# Designing a nanobody against a Bacillus DUF2513 domain-containing protein

The binder covers a surface made mostly of beta strands on its target, a DUF2513 domain-containing protein from Bacillus. There, a tryptophan and two isoleucines lie among serines, glycines and acidic side chains.

Target sequence: MKLNHDCVRLLMLEFEEKLGLNDDICLSDIKSSKIADKFGQDETIYCVTKLIETEYLIGSIQRGGNEIWDIIVSSISFSGHEFLDNIRDDGIWKDTKAKISQLASVSLPTVSQVAAAFIKSRIGL

Starting nanobody: QVQLVESGGGSVQAGGSLRLSCAASGSLSGVKRIGWFRQAPGKEREGVAALRVSNGEPYYANSVKGRFTVSLDNAKNTVYLQMNSLKPEDTALYYCAAIVVNKVRTPSSLVTYYWGQGTQVTVSA

Predicted structure:
């Protein structure tokens, strides 16, 4: 399954809004989210699992048999916040997607670097 | 650090019932999930039933829904697993588990599993 960058961005924004110091997000929250309504449950869950694996999200994936039994998302990591800050602005995101659209696949760190370059250009650096 | 002691395992015939208990002691700070996992010989450990500590909401593996009930007695810090309509495929070593999240704002927020020693459940045909 290909990683959907729009889904990733919307998930990170949603989690920033919902995660306080004592909160966590579970699999049923992910399945009933507006992001899952837009992209489908399977694509949304896939994106969350990859964000945990890359440590942009701090959490745990609980497996049972061949299925994901539950997910805990506890916080956004420091690197997750850096990524989110680079891609949160709608204009930066539009420009970033346009720049990388010519490529078959681009890693999240590369997406972040392209976004950061547009940020530097906008502020005269 | 949380400590977990299971009891109530044993042998029963198919269709029978058992109730497992798990006494939790020590520091319960940061416990997000508490419940039961099982492992049959030659198989991977799988989730059975657990509670989301924040709201007491139970969740179950599909294979045990409608037959097993997980509950928590807050006064005794004891988690129970009521197992009804037992089948030979329920035969396994049953573990109590607590999932702890240590919230550190640096990149290493830890999600840690604490396990009991396990209690054997054997269901004969």
């Amino acid at each position: 399954m290909k990683l959907n960058h729009d889904c990733v961005r919307l998930l990170m924004l949603e989690f920033e809004e919902k995660l306080g110091l004592n909160d966590d997000i579970c699999l049923s929250d992910i399945k009933s989210s507006k992001i899952a309504d837009k992209f489908g449950q399977d694509e949304t869950i896939y994106c969350v699992t990859k964000l945990i694996e890359t440590e942009y999200l701090i959490g745990s994936i609980q497996r049972g048999g061949n299925e994901i039994w539950d997910i805990i998302v506890s916080s956004i990591s420091f690197s997750g916040h850096e990524f989110l800050d680079n891609i949160r602005d709608d204009g930066i995101w539009k420009d970033t997607k346009a720049k990388i659209s010519q490529l078959a696949s681009v890693s999240l760190p590369t997406v972040s670097q392209v976004a950061a370059a547009f940020i530097k250009s906008r502020i005269g650096l | 650090q949380v400590q977990l002691v299971e009891s109530g395992g044993g042998s029963v015939q198919a269709g029978g019932s058992l109730r497992l208990s798990c006494a939790a002691s020590g520091s319960l700070s940061g416990v997000k999930r508490i419940g039961w996992f099982r492992q049959a010989p030659g198989k991977e450990r799988e989730g059975v039933a657990a509670l989301r500590v924040s709201n007491g909401e139970p969740y179950y593996a599909n294979s045990v829904k409608g037959r097993f009930t997980v509950s928590l007695d807050n006064a005794k810090n004891t988690v129970y697993l009521q197992m009804n309509s037992l089948k030979p495929e329920d035969t396994a070593l049953y573990y109590c588990a607590a999932i702890v999240v240590n919230k550190v704002r640096t990149p290493s927020s830890l999600v840690t599993y604490y396990w009991g020693q396990g209690t054997q459940v054997t269901v004969s045909a």

Numbering runs sequentially along each chain, without an antibody scheme, and "position" always refers to the binder. Every structure and outcome here is computed, and none has been tested by experiment.

Initially, the binder's R33 in CDR1 pairs with target D24 and D70. Its framework F37 and CDR2 residues A50 and Y59 gather around target W69, while CDR3 lies across target G59, S60, I72 and S74. Each step makes replacements in the parent, the best design so far.

1. The replacements are R to K at position 33, V to M at 111 and Y to F at 113. Besides its two salt bridges, R33 touches target I72, while V111 covers target G59 and S60 and Y113 hydrogen bonds to that serine. Computed binding drops sharply, with no reliable pose, and the parent stays. Losing arginine's forked charged group or tyrosine's hydroxyl could be responsible.

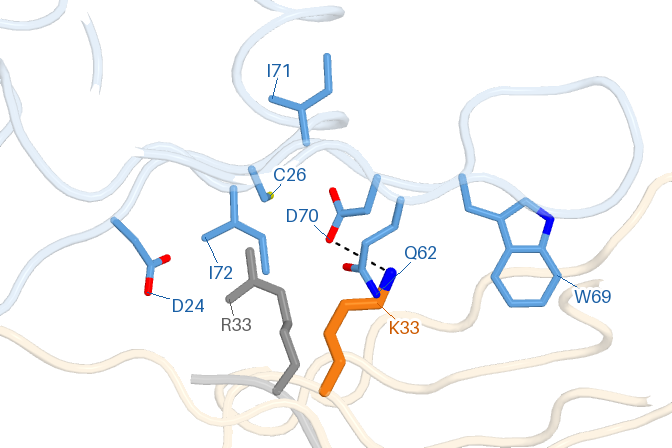
R to K at 33 near target D24, D70 and I72, with the old side chain gray, the new one orange and target residues blue. These views use one predicted model apiece and draw its polar contacts as dashes; the text counts only contacts that most of the models share.

2. CDR3 receives I to L at position 99, S to V at 109 and V to I at 111. I99 rests on target Q62 and I72, S109 grazes target I58 and S75, and V111 covers target G59 and S60. Predicted binding is about level, and the parent stays. L99 retains only target I72, while V109 and I111 both reach target I58, apparently trading one modest contact for another.

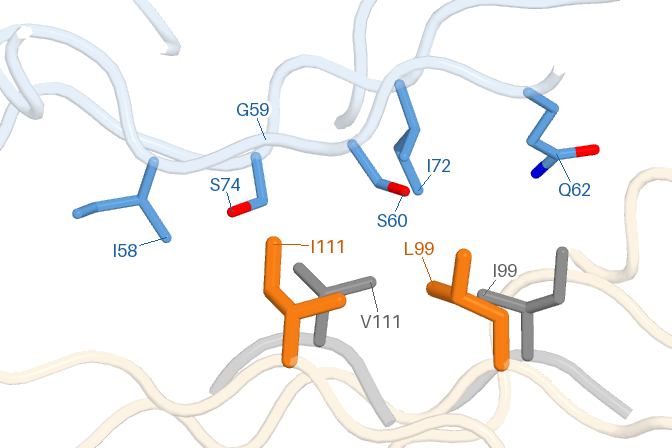
V to I at 111 and I to L at 99, with target I58, G59, Q62 and I72.

3. Also in CDR3 come V to F at position 101, K to I at 103 and P to L at 107. V101 touches target S74, K103 hydrogen bonds to the target backbone at G20, L21, D23 and S74, and P107 brushes target I58 and F78. Computed binding hardly changes, so the parent remains. F101 adds target I72, but I103 and L107 make no lasting contact. Gains such as a salt bridge from binder R52 to target D24 may offset the lost hydrogen bonds.

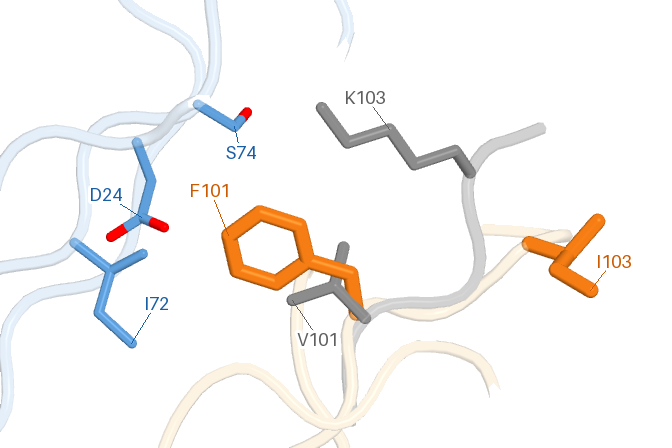
K to I at 103 and V to F at 101, overlaid beside target D24, I72 and S74.

4. This step pairs K to Y at position 32, in CDR1, with P to M at 107. K32 hydrogen bonds to the backbone of target N22, and P107 lightly touches target I58 and F78. The variant is predicted to bind worse and is dropped. Y32 meets target I72 and M107 meets target I58, but the binder shifts. The likely cost is two broken links, binder R33 to target D24 and binder Y59 to target D70.

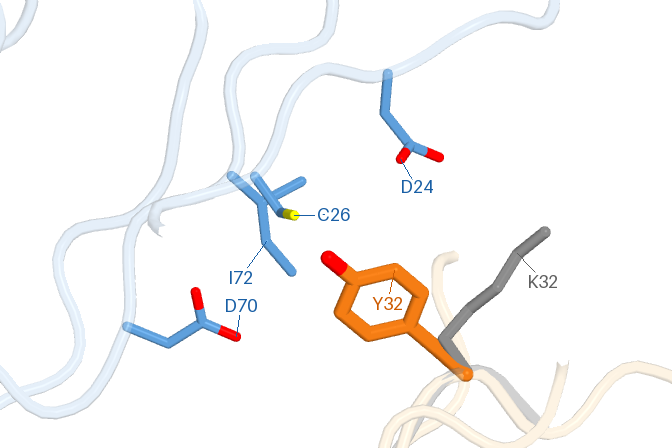
K to Y at 32, overlaid beside target D24, D70 and I72.

5. Next come R to M at position 52, in CDR2, and K to V at 103. R52 leans on target C26, and K103 bonds to the target backbone around L21 and at S74. Computed binding goes down, and the parent stands. No dependable pose emerges, though removing two positive charges plausibly suits this acidic surface poorly.

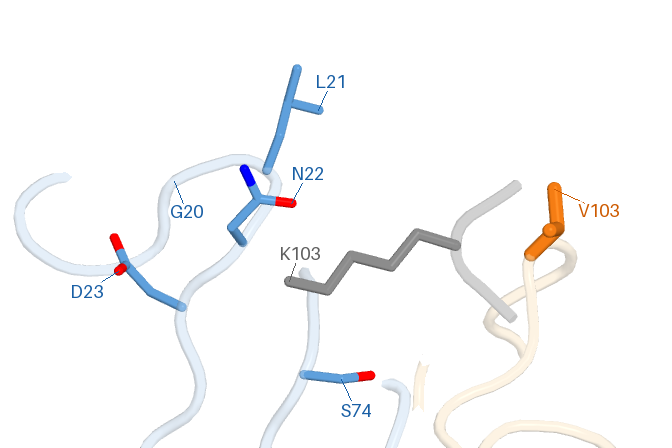
K to V at 103, overlaid beside target G20 through D23 and S74.

6. The replacements are R to M at position 33 and, in CDR3, R to K at 105 and L to N at 110. R33 engages target D24, D70 and I72, while the other two have no steady partner. This design is predicted to bind better and becomes the parent. In a shifted pose, M33 lies against target Q62 and W69, K105 touches target I58 and S74, and the binder's framework N62 and K65 reach target E67. N110 nestles against target I58, G59 and S74, hydrogen bonding to the target's S60 and S74 side chains and its backbone at S60 and I72. An amide both donates and accepts hydrogen bonds, so N110 may anchor the new pose, although its effect is not isolated.

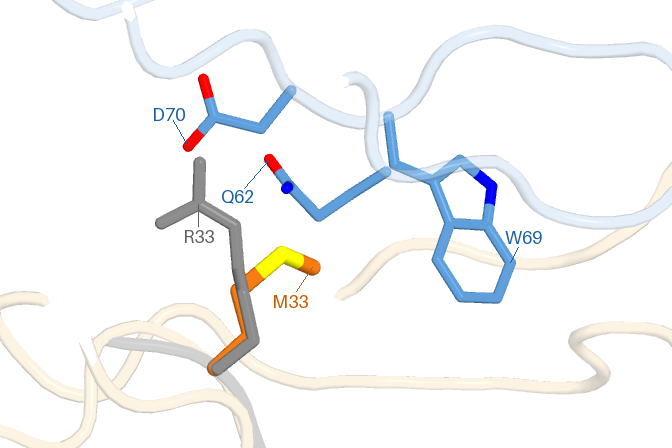
R to M at 33, overlaid beside target Q62, W69 and D70.

7. CDR3 now takes V to I at position 101, S to G at 109 and N to L at 110. V101 touches target I72, S109 grazes target I58, and N110 holds its hydrogen bond network. Computed binding falls steeply, and the parent is kept. I101 still meets target I72, and L110 sits on target G59, S60 and I72. Leucine's side chain cannot hydrogen bond, a likely cause, though glycine may also loosen the loop.

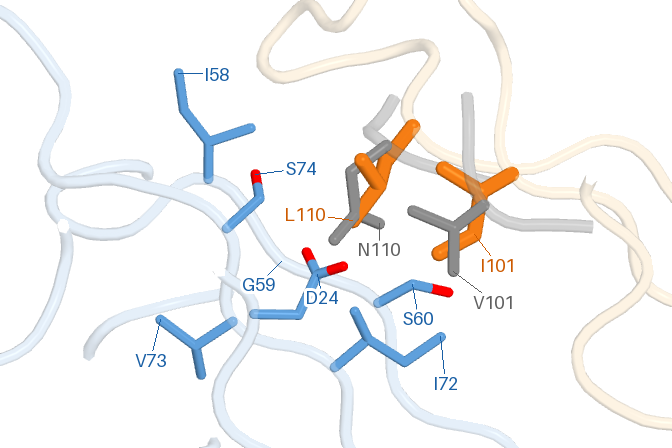
N to L at 110 and V to I at 101, with target S60, I72 and S74.

8. This step combines R to Y at position 52, V to H at 101 and T to V at 106. In this parent R52 forms a salt bridge with target D70, V101 touches target I72, and T106 skims target I58. The variant is predicted to bind far worse and is discarded. Its placement is uncertain, but tyrosine's inability to supply the salt bridge may contribute.

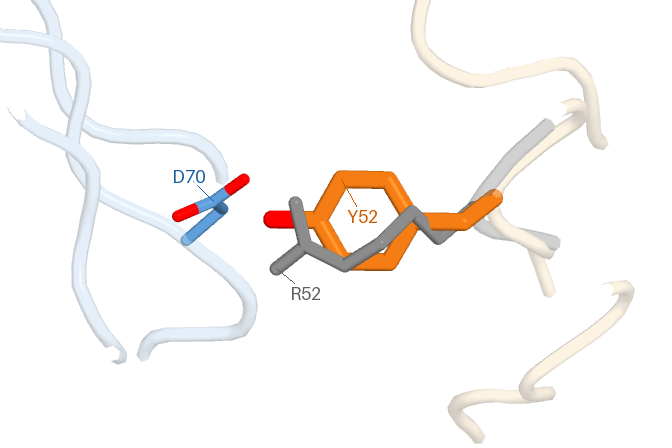
R to Y at 52, overlaid beside target D70.

9. Here Y to H at position 59 accompanies S to Y at 108. Y59 lies against target W69, and S108 only just reaches target E55. Computed binding goes far down, without a trustworthy pose, and the parent stays. The smaller, more polar histidine may cover the tryptophan poorly, or the new tyrosine may crowd CDR3.

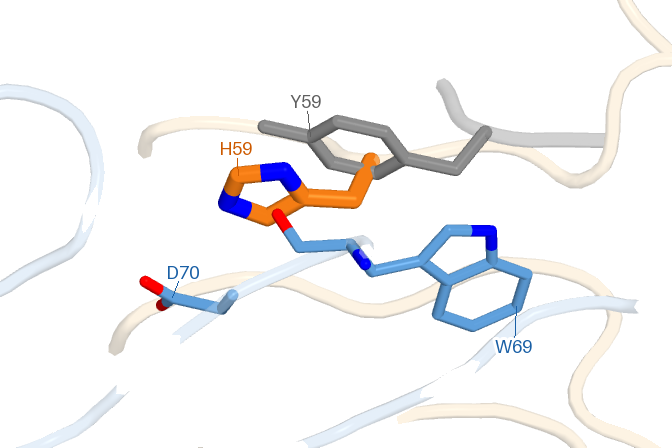
Y to H at 59, with target W69 and D70.

10. K to Y at position 32 and P to M at 107 are now made in the current parent. K32 rests on target I72, and P107 brushes target E55 and I58. Computed binding goes up, and both are carried forward. Y32 lies against target Q62, D70 and I72 and hydrogen bonds to the first two, while M107 merely grazes target I58. Binder A61 also gains contact with target G64. The same pair lowers predicted binding in step 4, so the pose adopted in step 6 probably gives the tyrosine partners for both ring and hydroxyl.

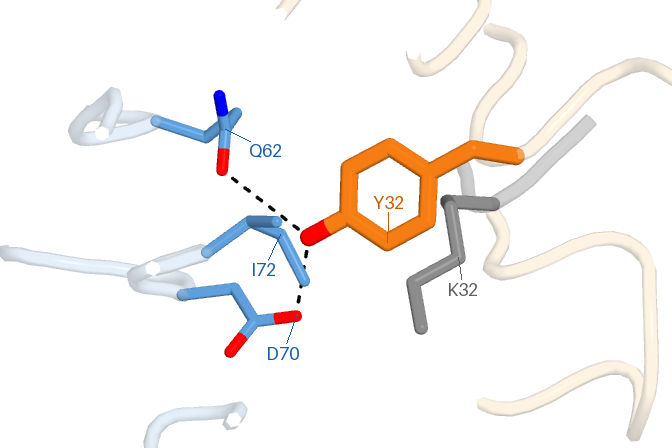
K to Y at 32, with target Q62, D70 and I72.

11. The replacements are Y to I at position 59, I to Y at 99 and Y to P at 113. Y59 contacts target W69, and the other two lightly touch target Q62. The design is predicted to bind much worse and is set aside. I59 keeps target W69, and Y99 reaches target Q62 and the R63 backbone. However, the pose shifts, and target Q62 loses its hydrogen bond with binder Y32 and its contact with binder M33. Y99 may be competing with them, and proline may distort CDR3.

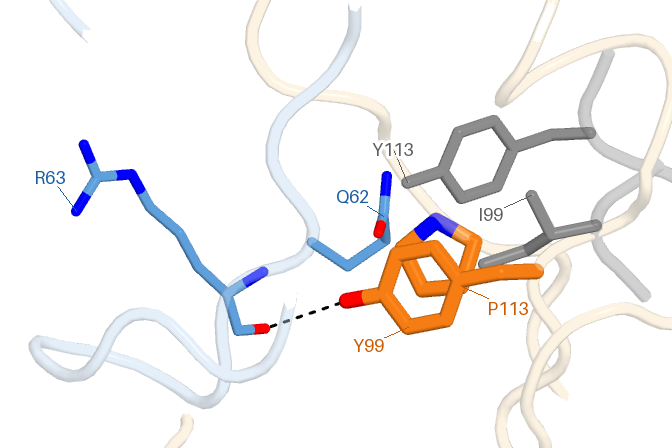
I to Y at 99 and Y to P at 113, with target Q62 and R63.

12. V to I at position 101 comes with K to A at 105. V101 touches target I72. K105 by now contacts target L21, N22 and S74, bonds to the target backbone at D23 and S74, and forms a salt bridge with target D24. Computed binding goes up, making this the parent. I101 stays on target I72, and A105 scarcely reaches target S75. The contacts do not explain the gain, though isoleucine may fill its space better.

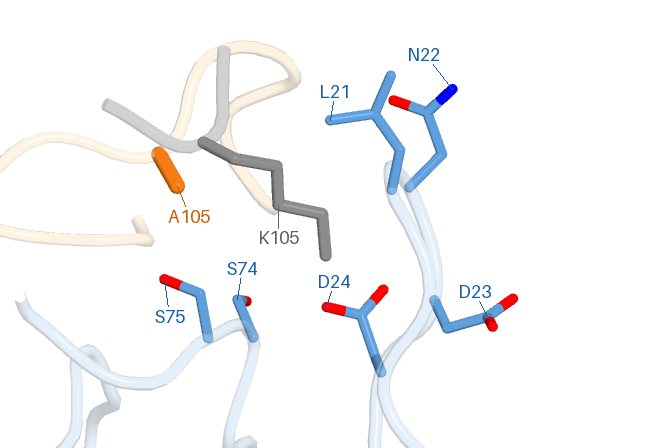
K to A at 105, with target L21 through D24, S74 and S75.

13. This step makes Y to F at position 32, M to H at 33 and A to S at 105. Y32 hydrogen bonds to target Q62 and D70, M33 leans on that glutamine, and A105 grazes target S75. Predicted binding is far worse, with no settled pose, so the parent remains. The missing hydroxyl is a plausible cause, as is a rigid polar ring in place of flexible methionine.

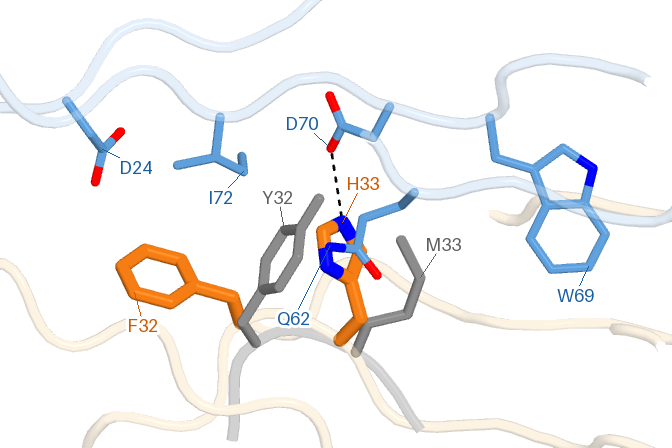
Y to F at 32 and M to H at 33, with target Q62, W69, D70 and I72.

14. CDR2 takes R to K at position 52 and Y to D at 59. R52 pairs with target D70, and Y59 covers target W69. Computed binding plunges, the pose is unresolved, and the parent is kept. Aspartate removes an aromatic ring and brings negative charge near target D70, which probably hurts. Lysine may also fail to match arginine's geometry.

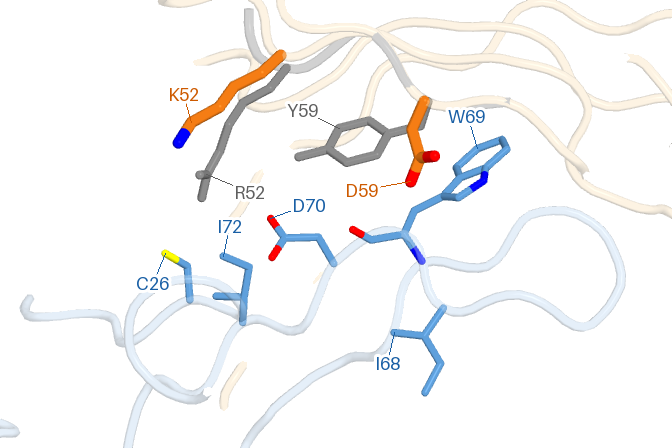
R to K at 52 and Y to D at 59, overlaid beside target W69 and D70.

15. R to T at position 52 is paired with V to I at 111. R52 bridges to target D70, and V111 rests on target S60. Predicted to bind far worse, the variant is dropped. It cannot be placed reliably, but threonine is short and uncharged, making the lost salt bridge the likelier explanation.

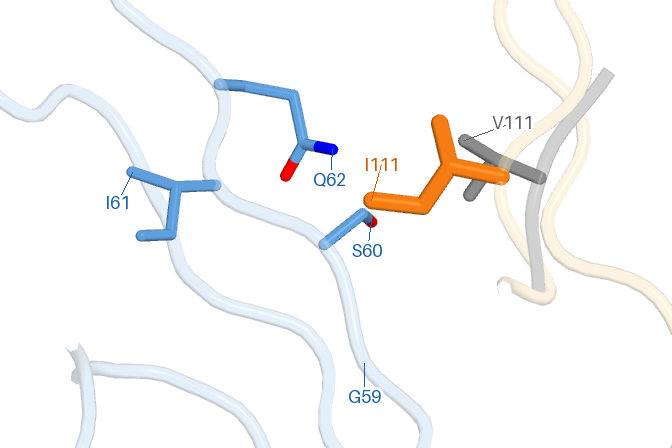
V to I at 111, overlaid beside target G59 through Q62.

16. The replacements are Y to F at position 32, A to V at 50 and S to Y at 109. Y32 bonds to target Q62 and D70, A50 sits against target W69, and S109 skims target I58. Computed binding goes down sharply, leaving no credible pose, and the parent stands. The hydroxyl at 32 is lost as in step 13, though added bulk at 50 or 109 could also be to blame.

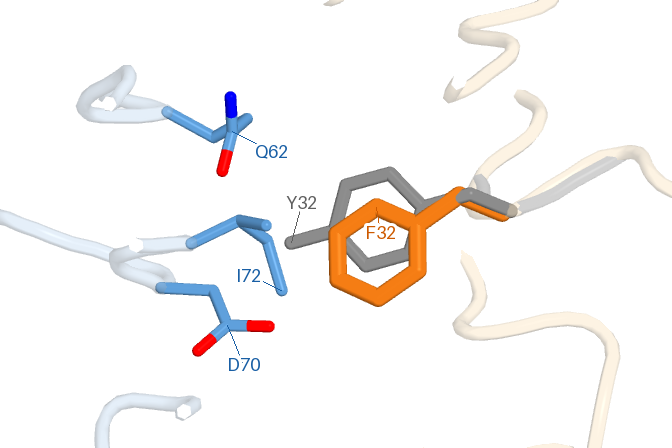
Y to F at 32, overlaid beside target Q62, D70 and I72.

17. Here Y to F at position 59 joins S to D at 109. Y59 contacts target W69, and S109 brushes target I58. The variant is predicted to bind worse and is not kept. F59 still covers target W69 and D109 grazes target G59 and S60, but binder N110 loses target I58. The new charge may disturb its neighbor, or the hydroxyl at 59 may matter indirectly.

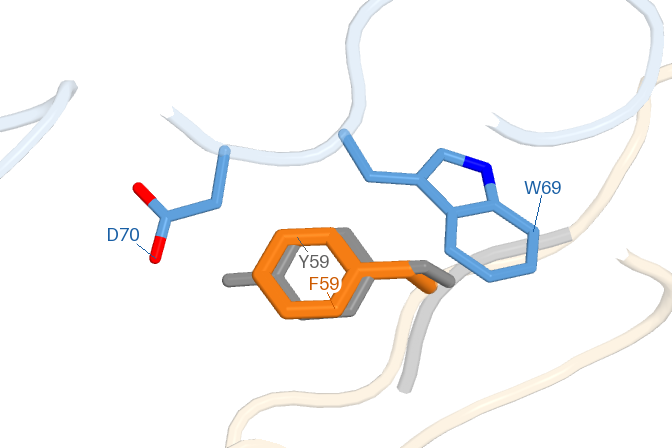
Y to F at 59, with target W69 and D70.

18. This step makes I to V at position 101 and N to L at 110. I101 rests on target I72, and N110 hydrogen bonds to target S60, I72 and S74. Computed binding falls a long way, and the parent stays. V101 hardly reaches target I72, while L110 touches target G59, I72 and S74 without hydrogen bonds. Together with step 7, leucine fares badly with either residue at 101, which points to the lost amide.

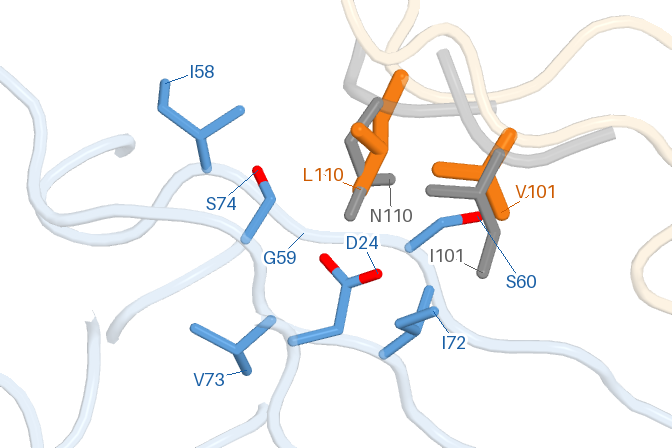
N to L at 110 and I to V at 101, with target G59, S60, I72 and S74.

The best design comes from step 12 and is predicted to bind far better than the start. It carries Y32, M33, I101, A105, M107 and N110.

Final nanobody: QVQLVESGGGSVQAGGSLRLSCAASGSLSGVYMIGWFRQAPGKEREGVAALRVSNGEPYYANSVKGRFTVSLDNAKNTVYLQMNSLKPEDTALYYCAAIVINKVATMSSNVTYYWGQGTQVTVSA

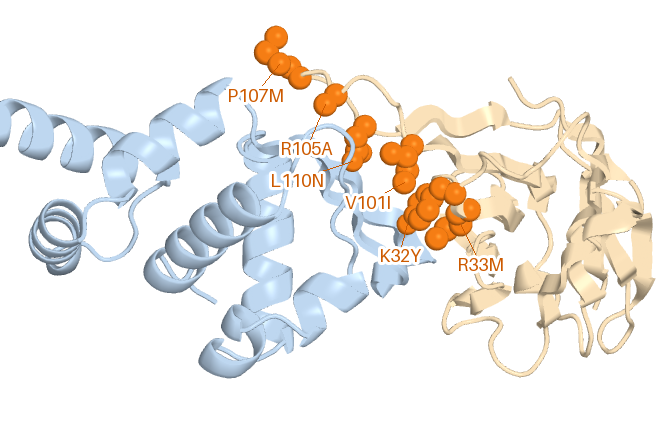
The final complex, with the target pale blue, the binder pale orange and side chains that differ from the start as orange spheres.

For this target, the predictions favor polar side chains that bond to the strands, supported by hydrophobic contacts. They favor asparagine at position 110 for target S60, I72 and S74, tyrosine at 32 for target Q62 and D70 in the final pose, and arginine at 52 opposite target D70. Around these, they favor tyrosine at 59 and a small residue at 50 against target W69, methionine at 33 on target Q62, isoleucine at 101 on target I72, and valine at 111 on target S60. The binder's framework also takes part, with G47 bonding to target G65, and N62 and K65 holding target E67.

The predictions argue against leucine at 110, removing the hydroxyl at 32, replacing the binder's R52 or Y59, and crowding target Q62 from position 99. Because every step changes several residues, each of these preferences is an inference, firmest where different combinations agree.